# Notebook: a nanobody against the Xre/MbcA/ParS-like toxin-binding domain protein from *Leifsonia*

Target, the antitoxin Xre/MbcA/ParS-like toxin-binding domain-containing protein: MAPRGKDKEVIWLAQCLLDGIGASLLSRLAGTESPLGAYVWPEWGDPGPDAAEAARVRVAYDVWKMLAPRRGDDWVVEWLMTPNPVVGRRPADAIAADDFAGVLQAAQFVRDGDALDDPDEDEEYEEEL

Starting nanobody, numbered sequentially along the chain as shown: QVQLVESGGGLVQPGGSLRLSCVDSRSDFSDTPANWYRQAPGKERELVAALFVRGDTIYADSVKGRFTISRDNAKNTVYLQMRDLKPEDTAVYYCNLRERGYYDYGPWGQGTQVTVSS

All structures and binding effects in this document are computed inferences, not laboratory observations.

## CDR3 beside D19

Step 1 makes R98L/G101K. Both positions are in the binder's CDR3. R98 forms a salt bridge with D19, on a helix of the target, while G101 only grazes the target's W12, C16 and D19. Applied to this binder, R98L/G101K is predicted to be strongly detrimental to binding the target. The model finds no dependable placement for either new side chain. Leucine has no charge to offer D19, which probably hurts, but G101K changes at the same time and its share is unknown. The parent sequence stays as it was.

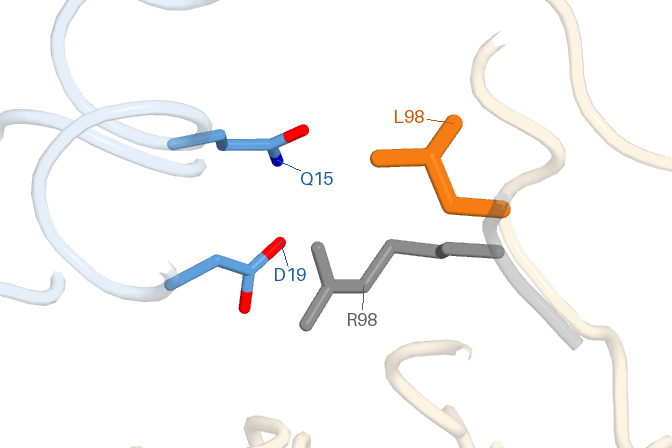
R98L laid onto the earlier design's pose, near target residues Q15 and D19; the old side chain is gray, the new one orange and the target blue. Only one of the repeated predictions is pictured each time, with dashes for its possible hydrogen bonds; a bond that most other predictions lack is treated as absent in the text.

## CDR1 and the tip of CDR3

Step 2 makes P33N/Y102F. P33, in CDR1, packs against target D19; Y102, in CDR3, makes slight contact with target W12 and Q15. For the P33N/Y102F variant, the predicted strength of binding grows. N33 now hydrogen-bonds to D19, and F102 keeps only a light touch on Q15. The whole pose shifts: binder F52 gains packing on target A23, while L47 loses W44, V53 loses its backbone hydrogen bond to D19, and R54 loses its packing on D19. A polar asparagine plausibly suits an acidic neighbor better than proline does, though the pair is not separated. Both mutations carry forward into the parent sequence.

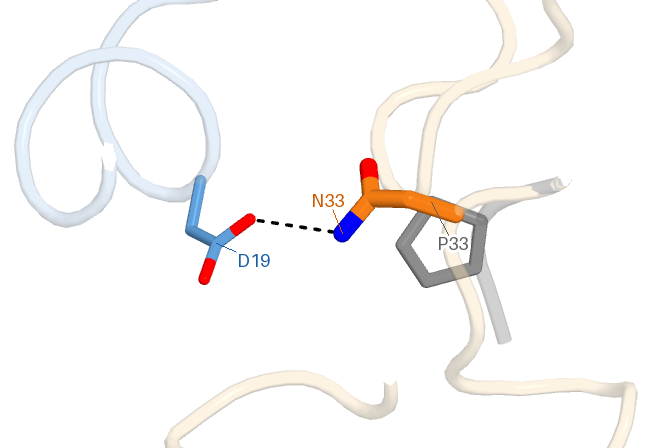
P33N beside target residue D19, with the old binder laid onto the new pose.

## The CDR3 tyrosines

Step 3 makes Y103A/Y105L. In the parent sequence, Y103 packs on target W12 and Q15, and its backbone hydrogen-bonds to Q15. Y105 lightly meets Q15 and the loop residue P42. Entry type: variant. Change: Y103A/Y105L. Predicted verdict: strongly destabilizing for binding. Neither replacement has a reliable modelled position. Alanine removes the large aromatic surface that met W12, a likely part of the loss, but Y105L could also contribute. The parent sequence is unchanged.

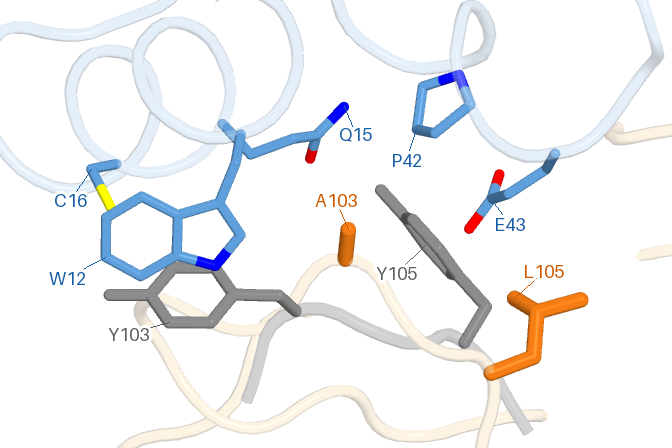
Y103A and Y105L near target residues W12, Q15, C16, P42 and E43.

Step 4 makes N33T/Y103R. N33 hydrogen-bonds to target D19; Y103 has the W12 and Q15 contacts just described. Applied to this binder, N33T/Y103R is predicted to be detrimental to binding the target, though less severely than the previous pair. T33 keeps a hydrogen bond to D19. R103 still packs on W12 but loses both its packing on Q15 and the backbone hydrogen bond there. The contacts therefore point toward position 103, where arginine lacks tyrosine's aromatic ring, without proving it. Neither mutation is kept.

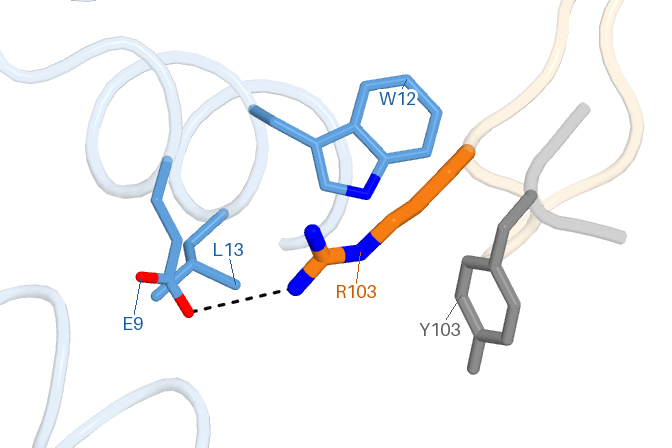
Y103R near target residues E9, W12 and L13, with the old binder laid onto the new pose.

## CDR2 against the target's nonpolar patch, with R98

Step 5 makes I58V/R98N. I58, in CDR2, packs on target L36 and Y39. R98 packs on Q15 and holds its salt bridge with D19. For the I58V/R98N variant, the predicted strength of binding shrinks sharply, and no trustworthy pose places V58 or N98. Asparagine is polar but uncharged, so it cannot replace the salt bridge; valine is also smaller than isoleucine. Which change matters more remains open. The parent sequence stands.

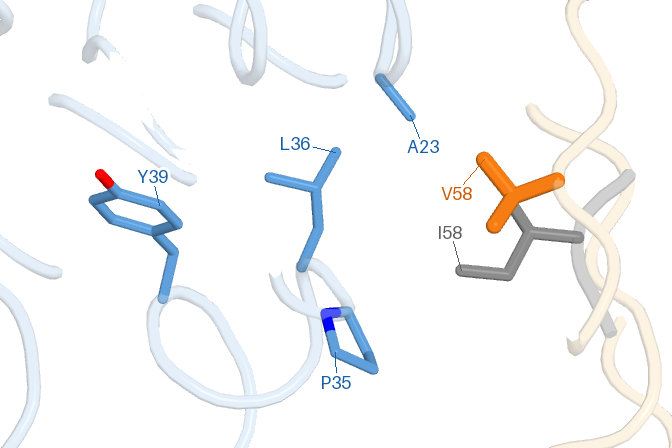
I58V near target residues A23, P35, L36 and Y39.

Step 6 makes D56A/Y105I. The side chain of D56, in CDR2, hydrogen-bonds to the backbone of target A23; Y105 only brushes Q15 and P42. Entry type: variant. Change: D56A/Y105I. Predicted verdict: strongly destabilizing for binding. The contacts of A56 and I105 cannot be read with confidence. Alanine has no polar side-chain group to keep the hydrogen bond, the clearest likely cost, but the two mutations are not tested apart. The parent sequence remains.

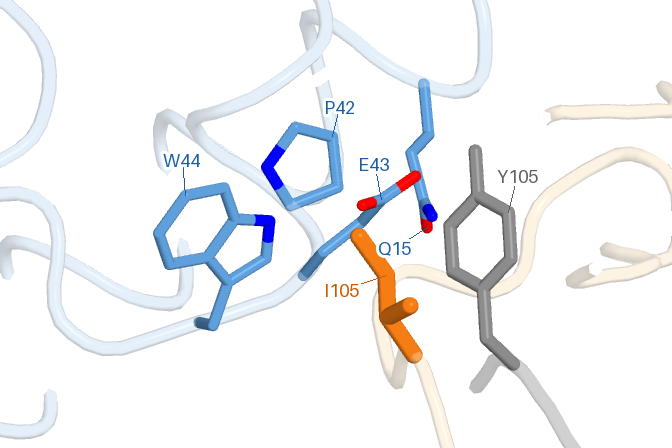
Y105I laid onto the earlier design's pose, near target residues Q15, P42, E43 and W44.

Step 7 makes F52N/I58T, both in CDR2. F52 packs on target L18 and A23, and I58 on L36 and Y39. Applied to this binder, F52N/I58T is predicted to be strongly detrimental to binding the target. The model does not settle on a position for N52 or T58. Both mutations put smaller, more polar side chains where nonpolar ones packed, which probably weakens the fit. The parent sequence does not change.

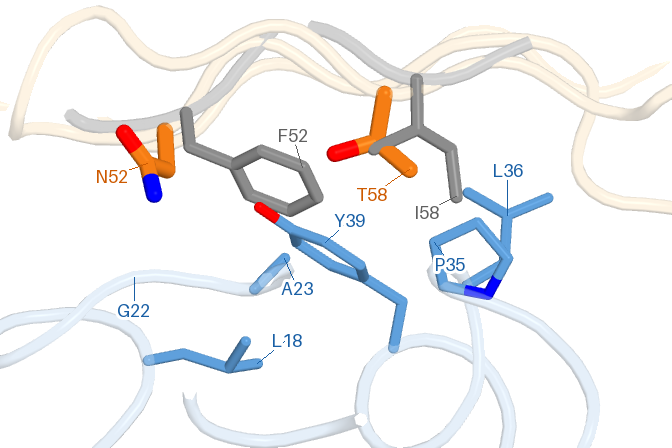
F52N and I58T near target residues L18, G22, A23, P35, L36 and Y39.

## The two CDR3 arginines

Step 8 makes R98F/R100K. R98 packs on target Q15 and forms the salt bridge with D19. R100 packs on D19 too, and its side chain hydrogen-bonds to D19's backbone. For the R98F/R100K variant, the predicted strength of binding falls steeply, with no credible placement for either new residue. Phenylalanine adds bulk but removes the charge that answers D19, whereas lysine keeps a positive charge. That makes R98F the easier loss to explain, not the proven cause. Neither mutation is adopted.

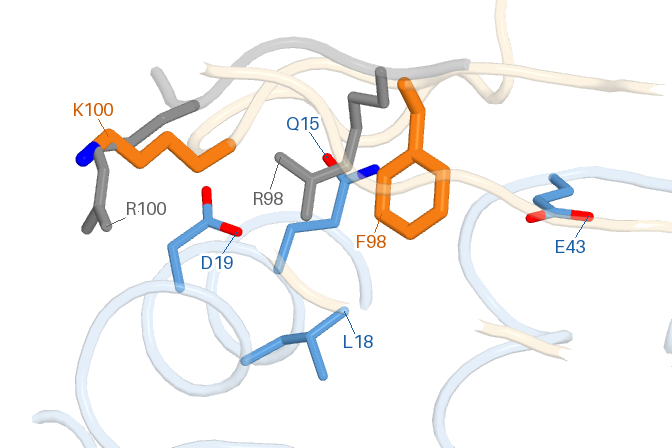
R98F and R100K laid onto the earlier design's pose, near target residues Q15, L18, D19 and E43.

## CDR3 positions with light contacts

Step 9 makes G101D/Y105T. G101 lies lightly against target D19, and Y105 against Q15 and P42. Entry type: variant. Change: G101D/Y105T. Predicted verdict: strongly destabilizing for binding. The modelled interface is too uncertain to show what D101 or T105 touches. An aspartate near D19 may bring like charges together, but the slight starting contacts do not fully explain so large a drop. The parent sequence is retained.

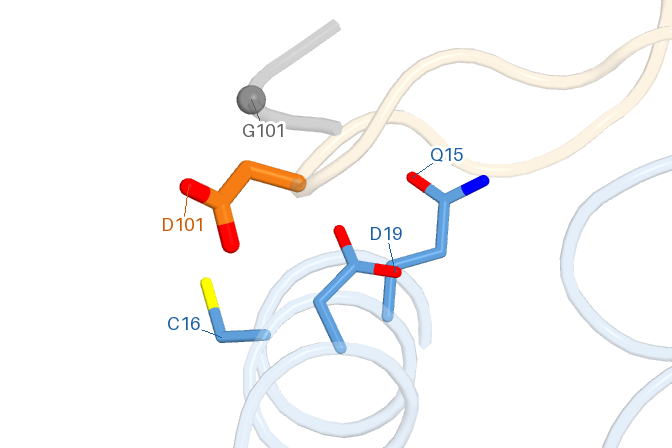
G101D laid onto the earlier design's pose, near target residues Q15, C16 and D19.

## F52 with its CDR3 neighbors

Step 10 makes F52M/Y105K. F52 packs on target L18 and A23; Y105 has its faint contacts with Q15 and P42. Applied to this binder, F52M/Y105K is predicted to be strongly detrimental to binding the target. M52 and K105 have no dependable positions. Methionine is nonpolar but not aromatic, so the lost ring may matter; lysine's added charge could matter as well. The parent sequence holds.

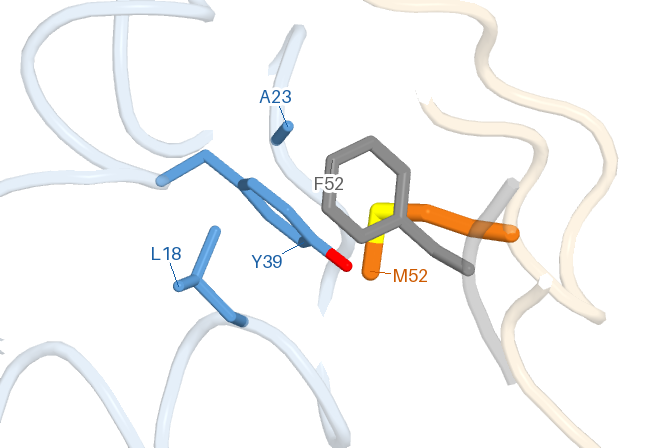
F52M near target residues L18, A23 and Y39.

Step 11 makes F52M/R98S. It pairs the same CDR2 mutation, at the residue packing on L18 and A23, with a change to the arginine that packs on Q15 and bridges to D19. For the F52M/R98S variant, the predicted strength of binding again shrinks greatly, and the model leaves both new side chains unresolved. Serine is short and uncharged, so the salt bridge cannot survive. F52M has now appeared in two pairs, but never alone. Nothing carries forward.

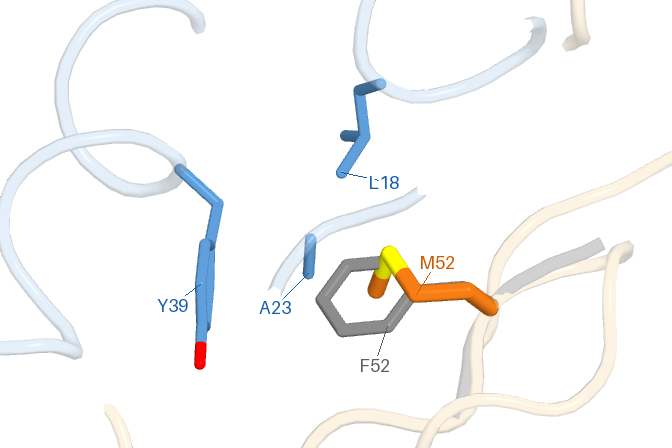
F52M laid onto the earlier design's pose, near target residues L18, A23 and Y39.

## CDR2 beside A23, and the hydrophobic patch

Step 12 makes D56L/Y103H. D56 hydrogen-bonds to the backbone of target A23; Y103 packs on W12 and Q15, with a backbone hydrogen bond to Q15. Entry type: variant. Change: D56L/Y103H. Predicted verdict: strongly destabilizing for binding. No reliable pose shows L56 or H103. Leucine cannot make D56's side-chain hydrogen bond, and histidine, though aromatic, is smaller than tyrosine. Either could contribute. The parent sequence stays.

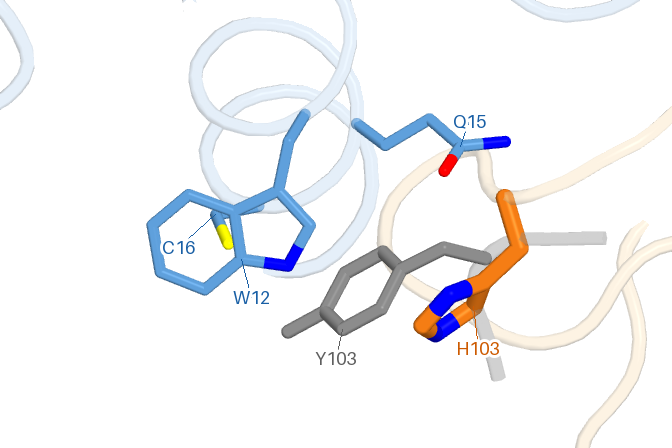
Y103H laid onto the earlier design's pose, near target residues W12, Q15 and C16.

Step 13 makes V53I/I58M, both in CDR2. V53 packs on target D19, and I58 on L36 and Y39. Applied to this binder, V53I/I58M is predicted to be beneficial for binding the target. I53 still packs on D19, and M58 now packs on the loop residue P35. Elsewhere, Y103 loses its packing on Q15. Both new side chains stay nonpolar, and methionine's length may help it reach P35, but the gain belongs to the pair. Both mutations join the parent sequence.

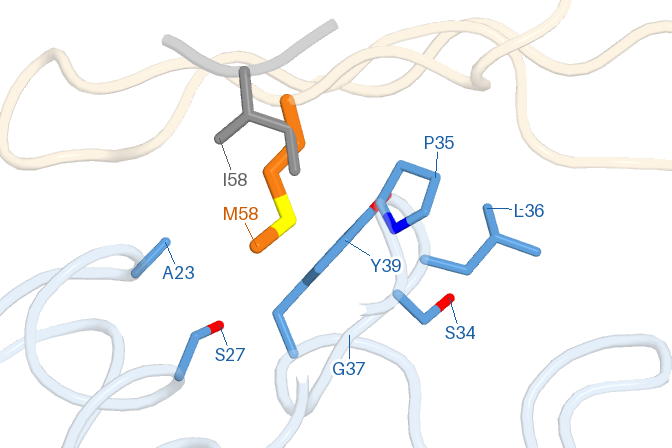
I58M near target residues A23, S27, S34, P35, L36, G37 and Y39.

Step 14 makes D56T/R100H. D56 now hydrogen-bonds to the backbones of target A23 and S24 and packs on A23. R100 hydrogen-bonds to the backbone of D19 and packs on it. For the D56T/R100H variant, the predicted strength of binding drops by a large margin, without a confident position for T56 or H100. Threonine is polar but lacks aspartate's charge, and histidine is smaller than arginine; either difference may count. The parent sequence is untouched.

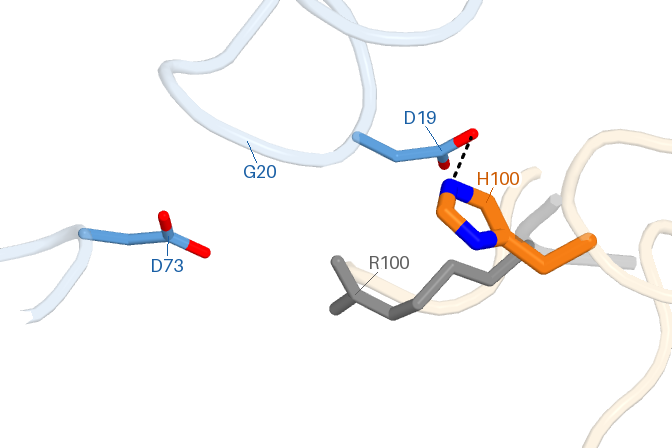
R100H near target residues D19, G20 and D73.

Step 15 makes T32S/D56E. T32, in CDR1, has no steady contact with the target; D56 has the A23 and S24 contacts described above. Entry type: variant. Change: T32S/D56E. Predicted verdict: stabilizing for binding. S32 still has no steady contact. E56 keeps both backbone hydrogen bonds and the packing on A23, and adds packing on S24 and a hydrogen bond to that residue itself. R54 loses its packing on target G22. Glutamate's extra length, with its charge retained, is the likelier source of the gain. Both mutations carry forward.

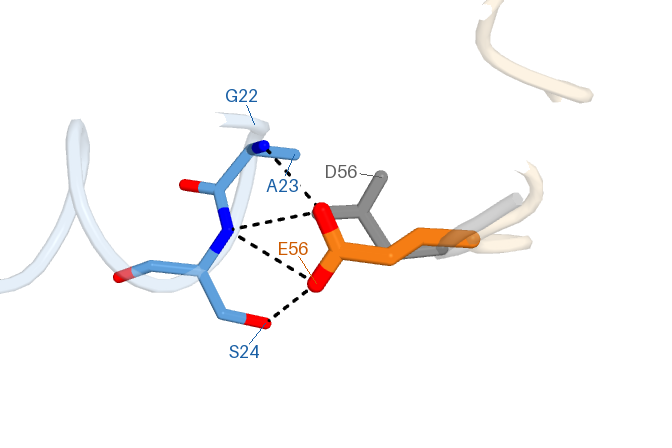
D56E near target residues G22, A23 and S24.

## The resulting interface

The best design overall is the product of step 15, carrying T32S, P33N, V53I, D56E, I58M and Y102F. It is predicted to bind far better than the starting nanobody, with moderate confidence in its modelled interface.

Final nanobody: QVQLVESGGGLVQPGGSLRLSCVDSRSDFSDSNANWYRQAPGKERELVAALFIRGETMYADSVKGRFTISRDNAKNTVYLQMRDLKPEDTAVYYCNLRERGFYDYGPWGQGTQVTVSS

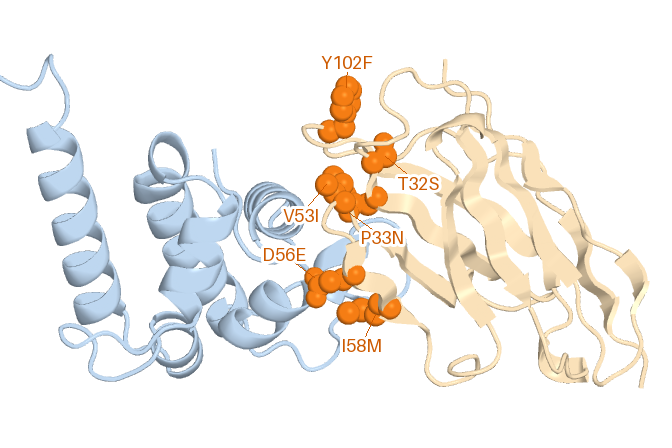
The whole final complex, with the target pale blue, the binder pale orange and the side chains that differ from the start shown as orange spheres.

## What this target wants from a binder

The predictions favor positive charge facing the target's acidic D19. R98 supplies a salt bridge there, and leucine, asparagine, phenylalanine and serine all accompany large losses, though always with a second mutation. R100 also looks worth keeping: lysine and histidine fare badly in pairs. N33 adds a hydrogen bond to D19, while R54, never varied here, forms a salt bridge with target D74.

In CDR2, the predictions favor an acidic side chain at 56, with enough length to reach both A23 and S24. Glutamate does this best; alanine, leucine and threonine appear only in losing pairs. Position 52 seems to want phenylalanine against L18, A23 and Y39, since asparagine and methionine both accompany losses. Position 58 favors a long nonpolar side chain, now methionine on P35 and L36, over valine or threonine. Isoleucine at 53 is compatible with D19, but its own effect is not isolated.

In CDR3, Y103 is best kept as a large aromatic residue: in the final model it spans K8, I11, W12, Q15 and P42. Alanine, arginine and histidine all accompany weaker predictions. Caution also suits G101 and Y105, where every mutation tried belongs to a losing pair, although their light contacts leave the reason unclear.